# Designing an antibody Fv against a DUF721 domain-containing protein

The target is a DUF721 domain-containing protein from Gammaproteobacteria. The site spans a helical stretch, neighbouring strands and a loop, and mixes charged side chains with a small nonpolar patch.

Target sequence: MASDRRREGRRAARVVKDLLEERHRPRNALERLVKHAALRESWTEQLRAVLPPAIAPHCSVGDMDGARLTIHVVDSSWATRLRFELPKVEPALRALGDFAAVEEIRIRTAP

Starting Fv: VH: EVKLVESGGDLVKPGGSLKLSCAASGFTVSEYDMSWVRQTPDKRLEWVATIDDDRGKTYYPDSVKGRFTISRDNAKNTLYLQIDSLKSEDTAIYFCARLIQFGVMRYWGQGTSVTVSS VL: DIVMTQSPATLSVTPGDRVSLSCRASQTVSDFLHWYQQKSHESPRLLIKFVSTLISGIPSRFSGSGSGSDFTLSINSVEPEDVGVYYCQNTFNIHTTFGGGTKLEIK

In silico complex, binder last:
Amino acid sequence: MASDRRREGRRAARVVKDLLEERHRPRNALERLVKHAALRESWTEQLRAVLPPAIAPHCSVGDMDGARLTIHVVDSSWATRLRFELPKVEPALRALGDFAAVEEIRIRTAP
Amino acid sequence: EVKLVESGGDLVKPGGSLKLSCAASGFTVSEYDMSWVRQTPDKRLEWVATIDDDRGKTYYPDSVKGRFTISRDNAKNTLYLQIDSLKSEDTAIYFCARLIQFGVMRYWGQGTSVTVSS
Amino acid sequence: DIVMTQSPATLSVTPGDRVSLSCRASQTVSDFLHWYQQKSHESPRLLIKFVSTLISGIPSRFSGSGSGSDFTLSINSVEPEDVGVYYCQNTFNIHTTFGGGTKLEIK
């Protein structure tokens, strides 16, 4: 039981790692979905690394579409706090390779 | 390519109404914060309306609140500004703009001229 | 509302000059200060956002500095195509306001 879950976890982690490393070209719709989700998780980790620690857990990357980065924030209170940090956060993000082309940051909140 | 084209500016009498249009191409209007900014004859710039991409909330300065209404038609990919109870102070060139952050106007149209004269 | 004051009203220069345009806010606007250029018969063009972040496609001779309530746009070697009016804008709160502009002209 526990051994089977550990083996499945290692296989899943290896597939995600291979897709992220660009050595593996996705062959079907499921692999494309997994690669896109893995990219968002990697981008979220990078985003959180440049955010103030108090704000970071409340933010995630929703999408990155060319020059536009969308950040999801849990509610309007945390979105306001993020907004005031953007002038410092944006240059720090652009110093990272994955975010170098970002020119716009969009903030979206849950309803 | 991002393109914004304003239309509907005219010569109108005080107390009248006017509806300005901003036809957008190269992007979907509802996915961006959009604003109207006017330039008065003395060349001063004044922000007059914003509609956001987070549920379409609208924002106005006190100087136009109650008289100006920003809206959009997603099917036509067009932004509007309804101007009611026109005053001589509303004489200006009206620009629409696509924002990159709230308030920060990255892409501008060419403007449409409104003259309020008795 | 936050009043943005620009000086000088007009600046006459020779190509190659280094120039500085001043923008002062009536209260702190933190780093929520942006610069626009408007050439004759054109729409405004965003040059710089958040004090010092140059917009893609804008020449590197433009730079911005300052913080709080005191800001400067610099052009390190003015070119003839830089003629126009320069506006600062704060977005510190929802009610964004622009300065009155500085007209840059060539002698």

All structures here are computed, as is every verdict on whether an edit helps, harms or preserves binding; nothing is measured. Numbering is sequential along each chain. Binder residues are marked VH or VL, and unmarked residues belong to the target. Each variant is built on and compared with the template, the best design so far, which is initially the starting Fv.

## Variant 1

VH E31Q + VH R98L + VL F32A is far less likely to bind, by the model, and has no reliable pose. In the template, the VH Glu31 backbone hydrogen-bonds to Arg68 and Arg106, VH Arg98 forms a salt bridge with Glu104, and VL Phe32 rests against Arg83, Phe84 and Pro87. Losing both a charge pair and an aromatic ring is a plausible cause.

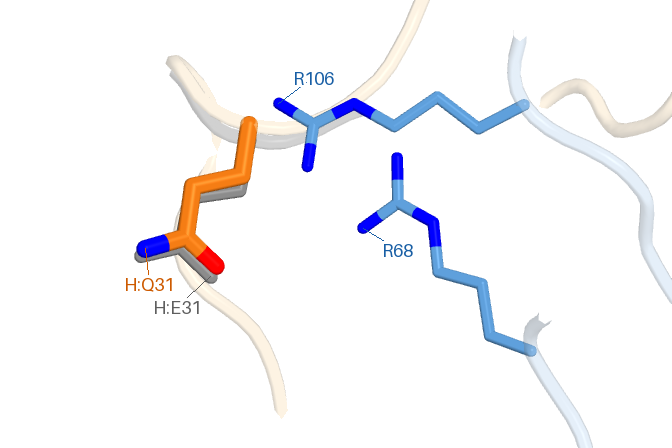
VH E31Q laid onto the template's pose near Arg68 and Arg106, with the old side chain gray, the new one orange and target residues blue. These views use one predicted model apiece and draw its polar contacts as dashes; the text counts only contacts that most of the models share.

## Variant 2

With VH D54E + VL D31W + VL S56Y, the model finds binding much less likely and cannot settle on a complex. VL Asp31 originally lies against Pro87, while VH Asp54 grazes Arg108 and Thr109, and VL Ser56 grazes Glu103. Every replacement is larger, so crowding is possible.

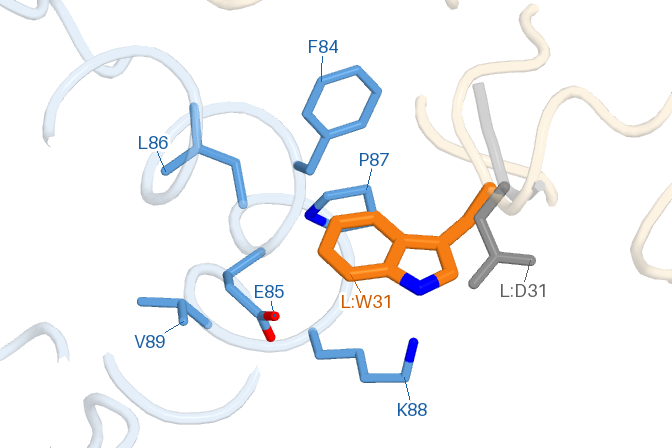
VL D31W laid onto the template's pose beside Phe84, Pro87 and Lys88.

## Variant 3

VL F32Y + VL S56N is predicted to be less likely to bind. VL Tyr32 keeps the Pro87 contact and hydrogen-bonds to the Arg83 backbone, and VL Asn56 hydrogen-bonds to Glu103. However, VL Tyr32 and VL Phe92 no longer lie against Phe84, and the VL Thr91 backbone loses its bond to Arg83. The new polar contacts apparently do not repay these losses.

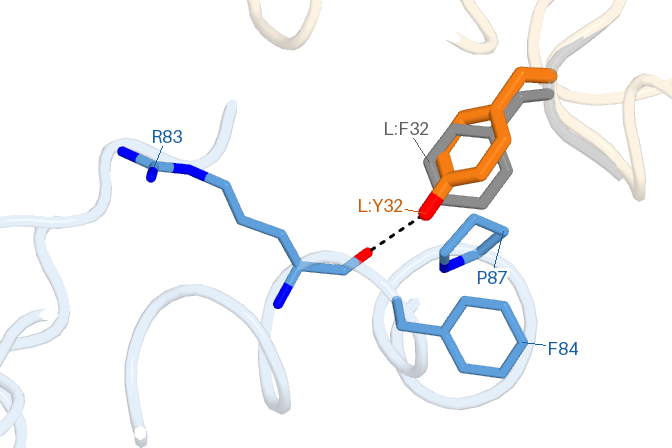
VL F32Y with Arg83, Phe84 and Pro87.

## Variant 4

VL F32Y + VL F50Y makes binding far less likely in the model, leaving no trustworthy pose. Both template phenylalanines, in CDR-L1 and CDR-L2, press against Pro87. Adding hydroxyls may disturb this nonpolar contact.

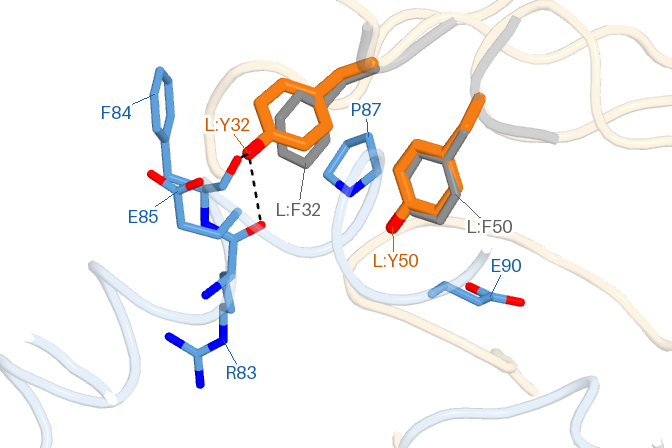
VL F32Y + VL F50Y around Arg83, Phe84, Pro87 and Glu90.

## Variant 5

For VH D53E + VH D54P + VH F102H, the predicted chance of binding drops sharply and placement is uncertain. VH Asp53 forms salt bridges with Arg68 and Arg106 in the template, whereas VH Asp54 and VH Phe102 touch the target only lightly. A longer acid beside a rigid proline could misalign CDR-H2, though the histidine may also contribute.

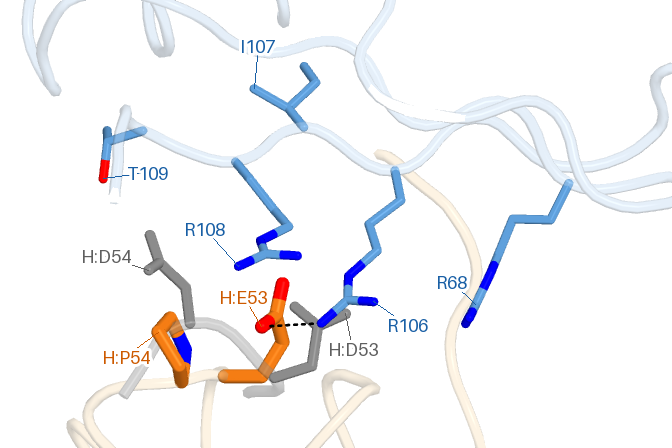
VH D53E + VH D54P near Arg68, Arg106, Arg108 and Thr109.

## Variant 6

VL D31Y alone is much less likely to bind, by the model. It replaces the small acid against Pro87 with a large ring. The computed complex is too uncertain to show why this template tolerates it poorly.

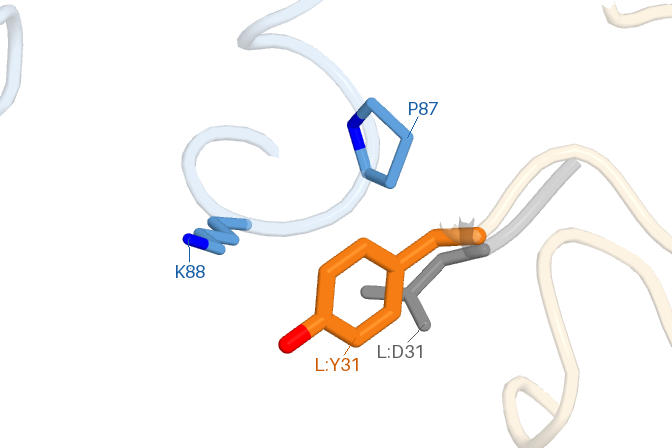
VL D31Y beside Pro87 and Lys88.

## Variant 7

VH D54E + VL D31Y is also predicted to be far less likely to bind, again without a dependable pose. Lengthening the acid near Arg108 and Thr109 does not offset the tyrosine, which was enough by itself to cause a large drop.

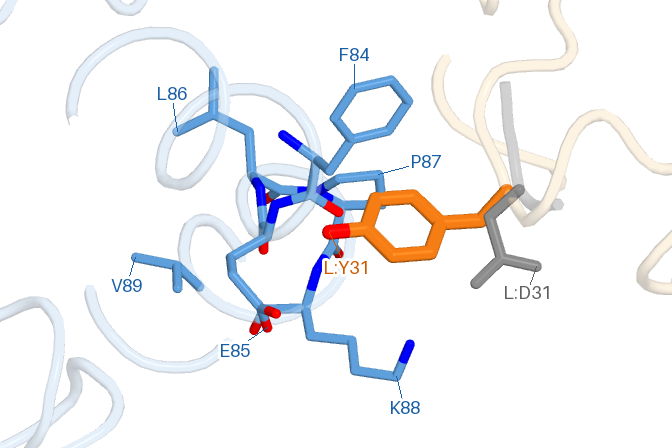
VL D31Y laid onto the template's pose near Phe84, Pro87 and Lys88.

## Variant 8

The model rates VL F32Y + VL F50L much less likely to bind and finds no clear placement. Leucine keeps VL position 50 nonpolar but removes the flat ring against Pro87. As in variant 4, VL F32Y is present too, so the effect of position 50 cannot be separated.

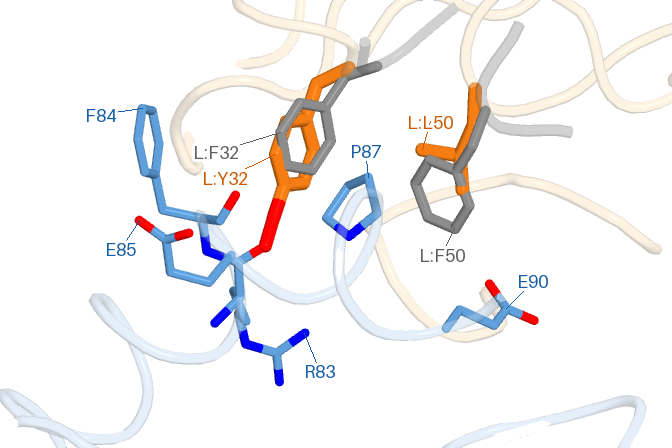
VL F32Y + VL F50L around Arg83, Phe84, Pro87 and Glu90.

## Variant 9

VH Y32E + VH D54E + VH R98K leaves modelled binding far less likely and the pose unresolved. The edits remove the VH Tyr32 ring from Arg68, lengthen the acid near Arg108 and shorten the base paired with Glu104. The charges look complementary, so shape and reach may be what is missing.

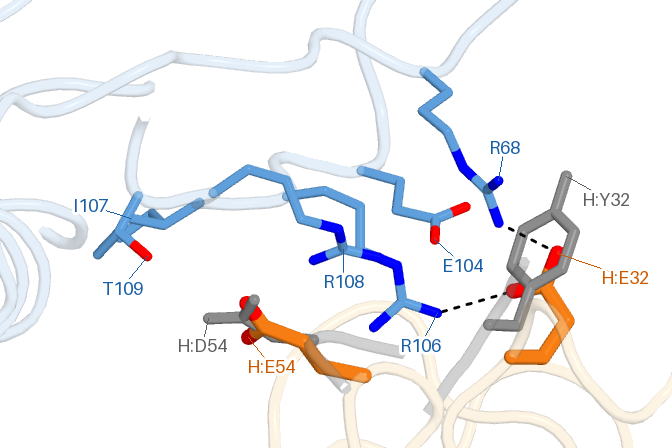
VH Y32E + VH D54E near Arg68, Glu104, Arg106 and Arg108.

## Variant 10

With VL F32V + VL S56R, binding is predicted to be much less likely, and no convincing complex emerges. Arginine could in principle pair with Glu103, which VL Ser56 only brushes. Valine, however, is probably too small to span Arg83, Phe84 and Pro87 as VL Phe32 does.

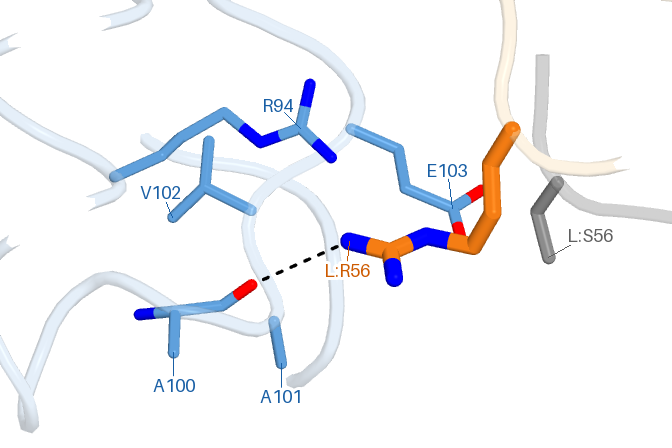
VL S56R near Arg94 and Glu103.

## Variant 11

VH E31G + VH D54E + VH R55G is less likely to bind, according to the model. VH Gly31 keeps the backbone bond to Arg68 but not the one to Arg106. VH Glu54 gains a hydrogen bond to the Thr109 backbone, while VH Gly55 gives up a faint contact with Pro111. VL Phe92 also leaves Phe84, so the cost may extend beyond the edited loops.

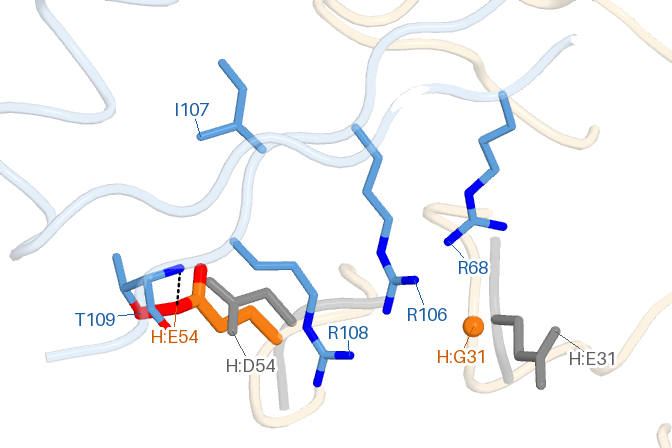
VH D54E + VH E31G with Arg68, Arg106, Arg108 and Thr109.

## Variant 12

VL T53Q is about as likely to bind as the template, by the model. Threonine only skims Arg94, whereas glutamine hydrogen-bonds to it and to the Pro87 backbone. Meanwhile, VL Lys49 comes near the like-charged Arg94, and VH Glu31 loses its backbone bond to Arg106. Gains and losses seem to cancel, and the edit is not kept.

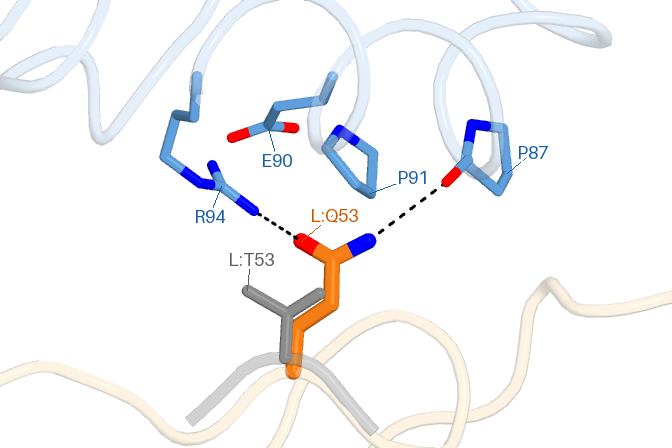
VL T53Q with Pro87, Glu90 and Arg94.

## Variant 13

VH R55H + VH Q101K greatly lowers the predicted likelihood of binding and yields no reliable pose. VH Arg55 is marginal to the template's interface, but VH Gln101 hydrogen-bonds to Glu90. That acid already pairs with VL Lys49, so another lysine may be hard to accommodate.

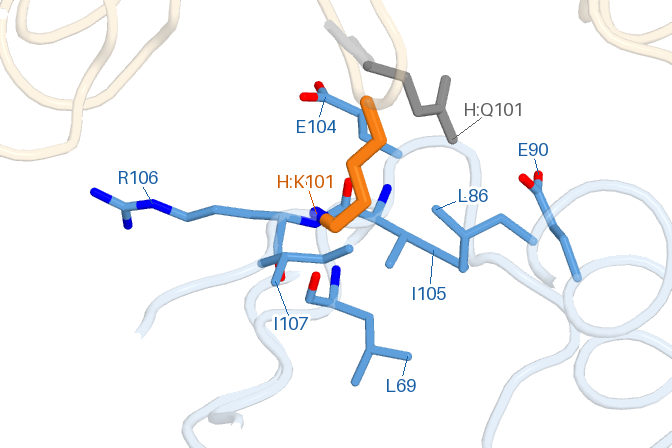
VH Q101K laid onto the template's pose near Leu86, Glu90 and Ile105.

## Variant 14

VL F92L is more likely to bind, by the model, and becomes the template. Like the phenylalanine, this CDR-L3 leucine sits against Phe84, and its backbone now also hydrogen-bonds to Arg83. A smaller nonpolar side chain may let the loop settle closer to the helix. The gain comes despite VH Glu31 losing its backbone bond to Arg106.

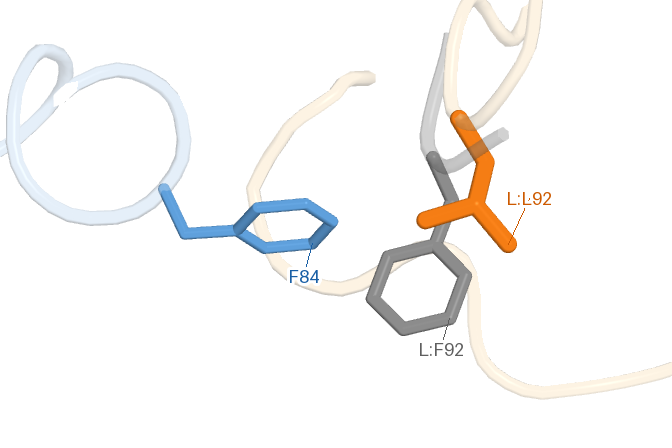
VL F92L beside Phe84.

## Variant 15

On the new template, VL D31Y is far less likely to bind in the model. Here VL Asp31 contacts Pro87 and forms a salt bridge with Lys88. Tyrosine lies against both but cannot pair charges, and VH Asp53 loses a salt bridge that it makes with Arg108 in this template. These electrostatic losses may account for the drop.

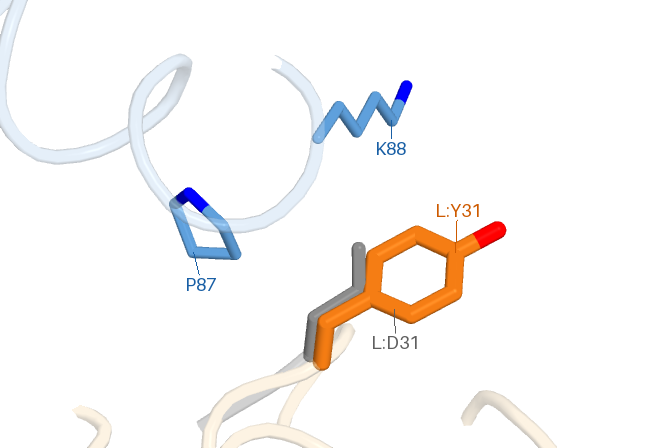
VL D31Y with Pro87 and Lys88.

## Variant 16

VH R106K + VL S30D comes out less likely to bind in the prediction. Neither original residue holds a steady target contact. VH Lys106 gains a salt bridge with Glu103, while VL Asp30 remains unengaged. Elsewhere, VH Asp53 parts from Arg108 and VL Leu92 from Phe84, which may outweigh the new pair.

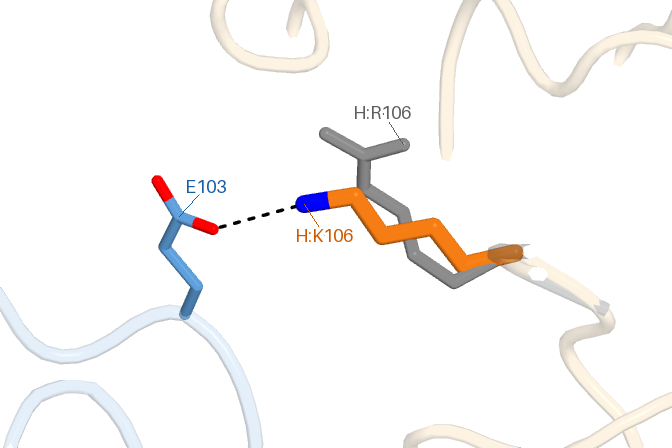
VH R106K beside Glu103.

## Variant 17

VH F102D + VH R106K + VL D31Y is predicted to be more likely to bind, and all three edits enter the template. VH Phe102, which in the outgoing template lies against Arg83, Leu86 and Ile107, becomes an aspartate that stays against Arg83 and forms a salt bridge with it. VH Lys106 pairs with Glu103, and VL Tyr31 trades the Lys88 salt bridge for close contact with Lys88 while keeping Pro87. VL Ser30 now reaches Phe84, although VL Lys49 approaches the like-charged Arg94.

The new CDR-H3 charge pairs may be what makes the tyrosine acceptable. VH F102D is never tested alone, so the credit belongs to the combination.

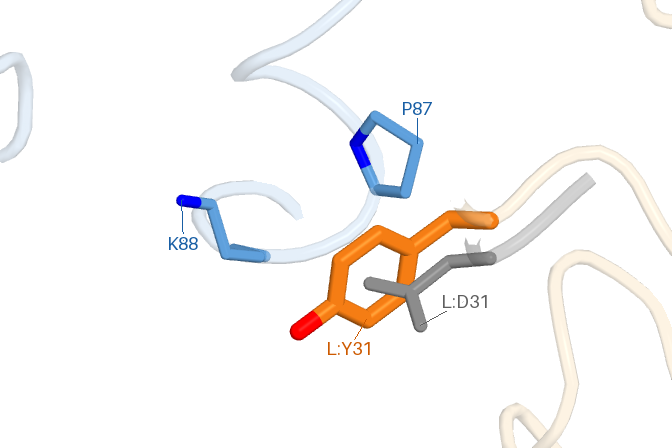
VL D31Y next to Pro87 and Lys88.

## Variant 18

With VH L99I + VL S30D, the model finds binding more likely again, and both edits are kept. VH Ile99 gives up the leucine's slight contact with Glu104, and VL Asp30 rests against Phe84 as the serine did. These contacts do not explain the gain.

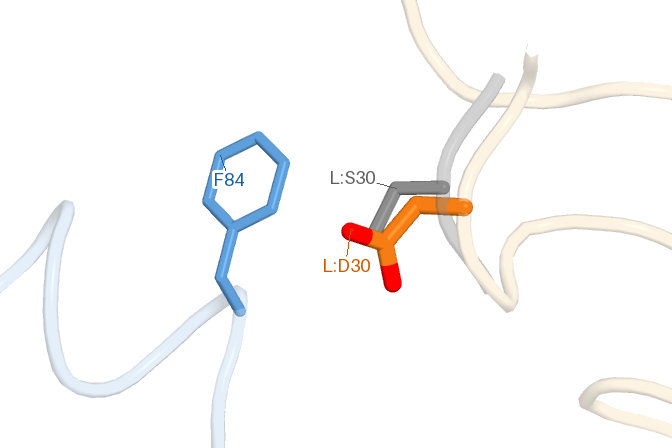
VL S30D beside Phe84.

## The final design

Variant 18 is the best overall, carrying VH L99I + VH F102D + VH R106K + VL S30D + VL D31Y + VL F92L. By the model, it is far more likely to bind than the starting Fv, and its interface is predicted with confidence.

Final Fv: VH: EVKLVESGGDLVKPGGSLKLSCAASGFTVSEYDMSWVRQTPDKRLEWVATIDDDRGKTYYPDSVKGRFTISRDNAKNTLYLQIDSLKSEDTAIYFCARIIQDGVMKYWGQGTSVTVSS VL: DIVMTQSPATLSVTPGDRVSLSCRASQTVDYFLHWYQQKSHESPRLLIKFVSTLISGIPSRFSGSGSGSDFTLSINSVEPEDVGVYYCQNTLNIHTTFGGGTKLEIK

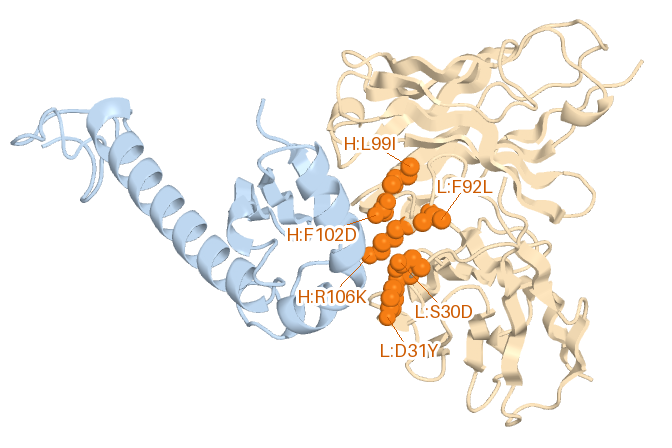
The whole final complex, with the target pale blue, the binder pale orange and side chains that differ from the start as orange spheres.

## What this target wants from a binder

On the helix, the predictions favor nonpolar cover for Phe84 and Pro87, supplied by VL Phe32, VL Phe50 and VL Leu92. The leucine is the only edit that helps when tested alone. Arg83 takes backbone hydrogen bonds from VL Thr91 and VL Leu92, and a salt bridge from VH Asp102.

Elsewhere, they favor matched charges. VH Asp53 pairs with Arg68, Arg106 and Arg108, while VH Arg98 pairs with Glu104, VH Lys106 with Glu103 and VL Lys49 with Glu90. The VH Tyr32 ring against Arg68, VH Ile100 against Glu104 and a hydrogen bond from VH Gln101 to the Ile105 backbone support this arrangement.

The predictions argue against replacing VL Phe32, VL Phe50, VH Asp53 or VH Arg98, even conservatively, although those edits are only tested in combinations. They also disfavor gaining polar contacts at the expense of cover on Phe84. Tyrosine at VL position 31 is best avoided as a lone edit, since it is favored only in designs that also carry VH Asp102 and VH Lys106.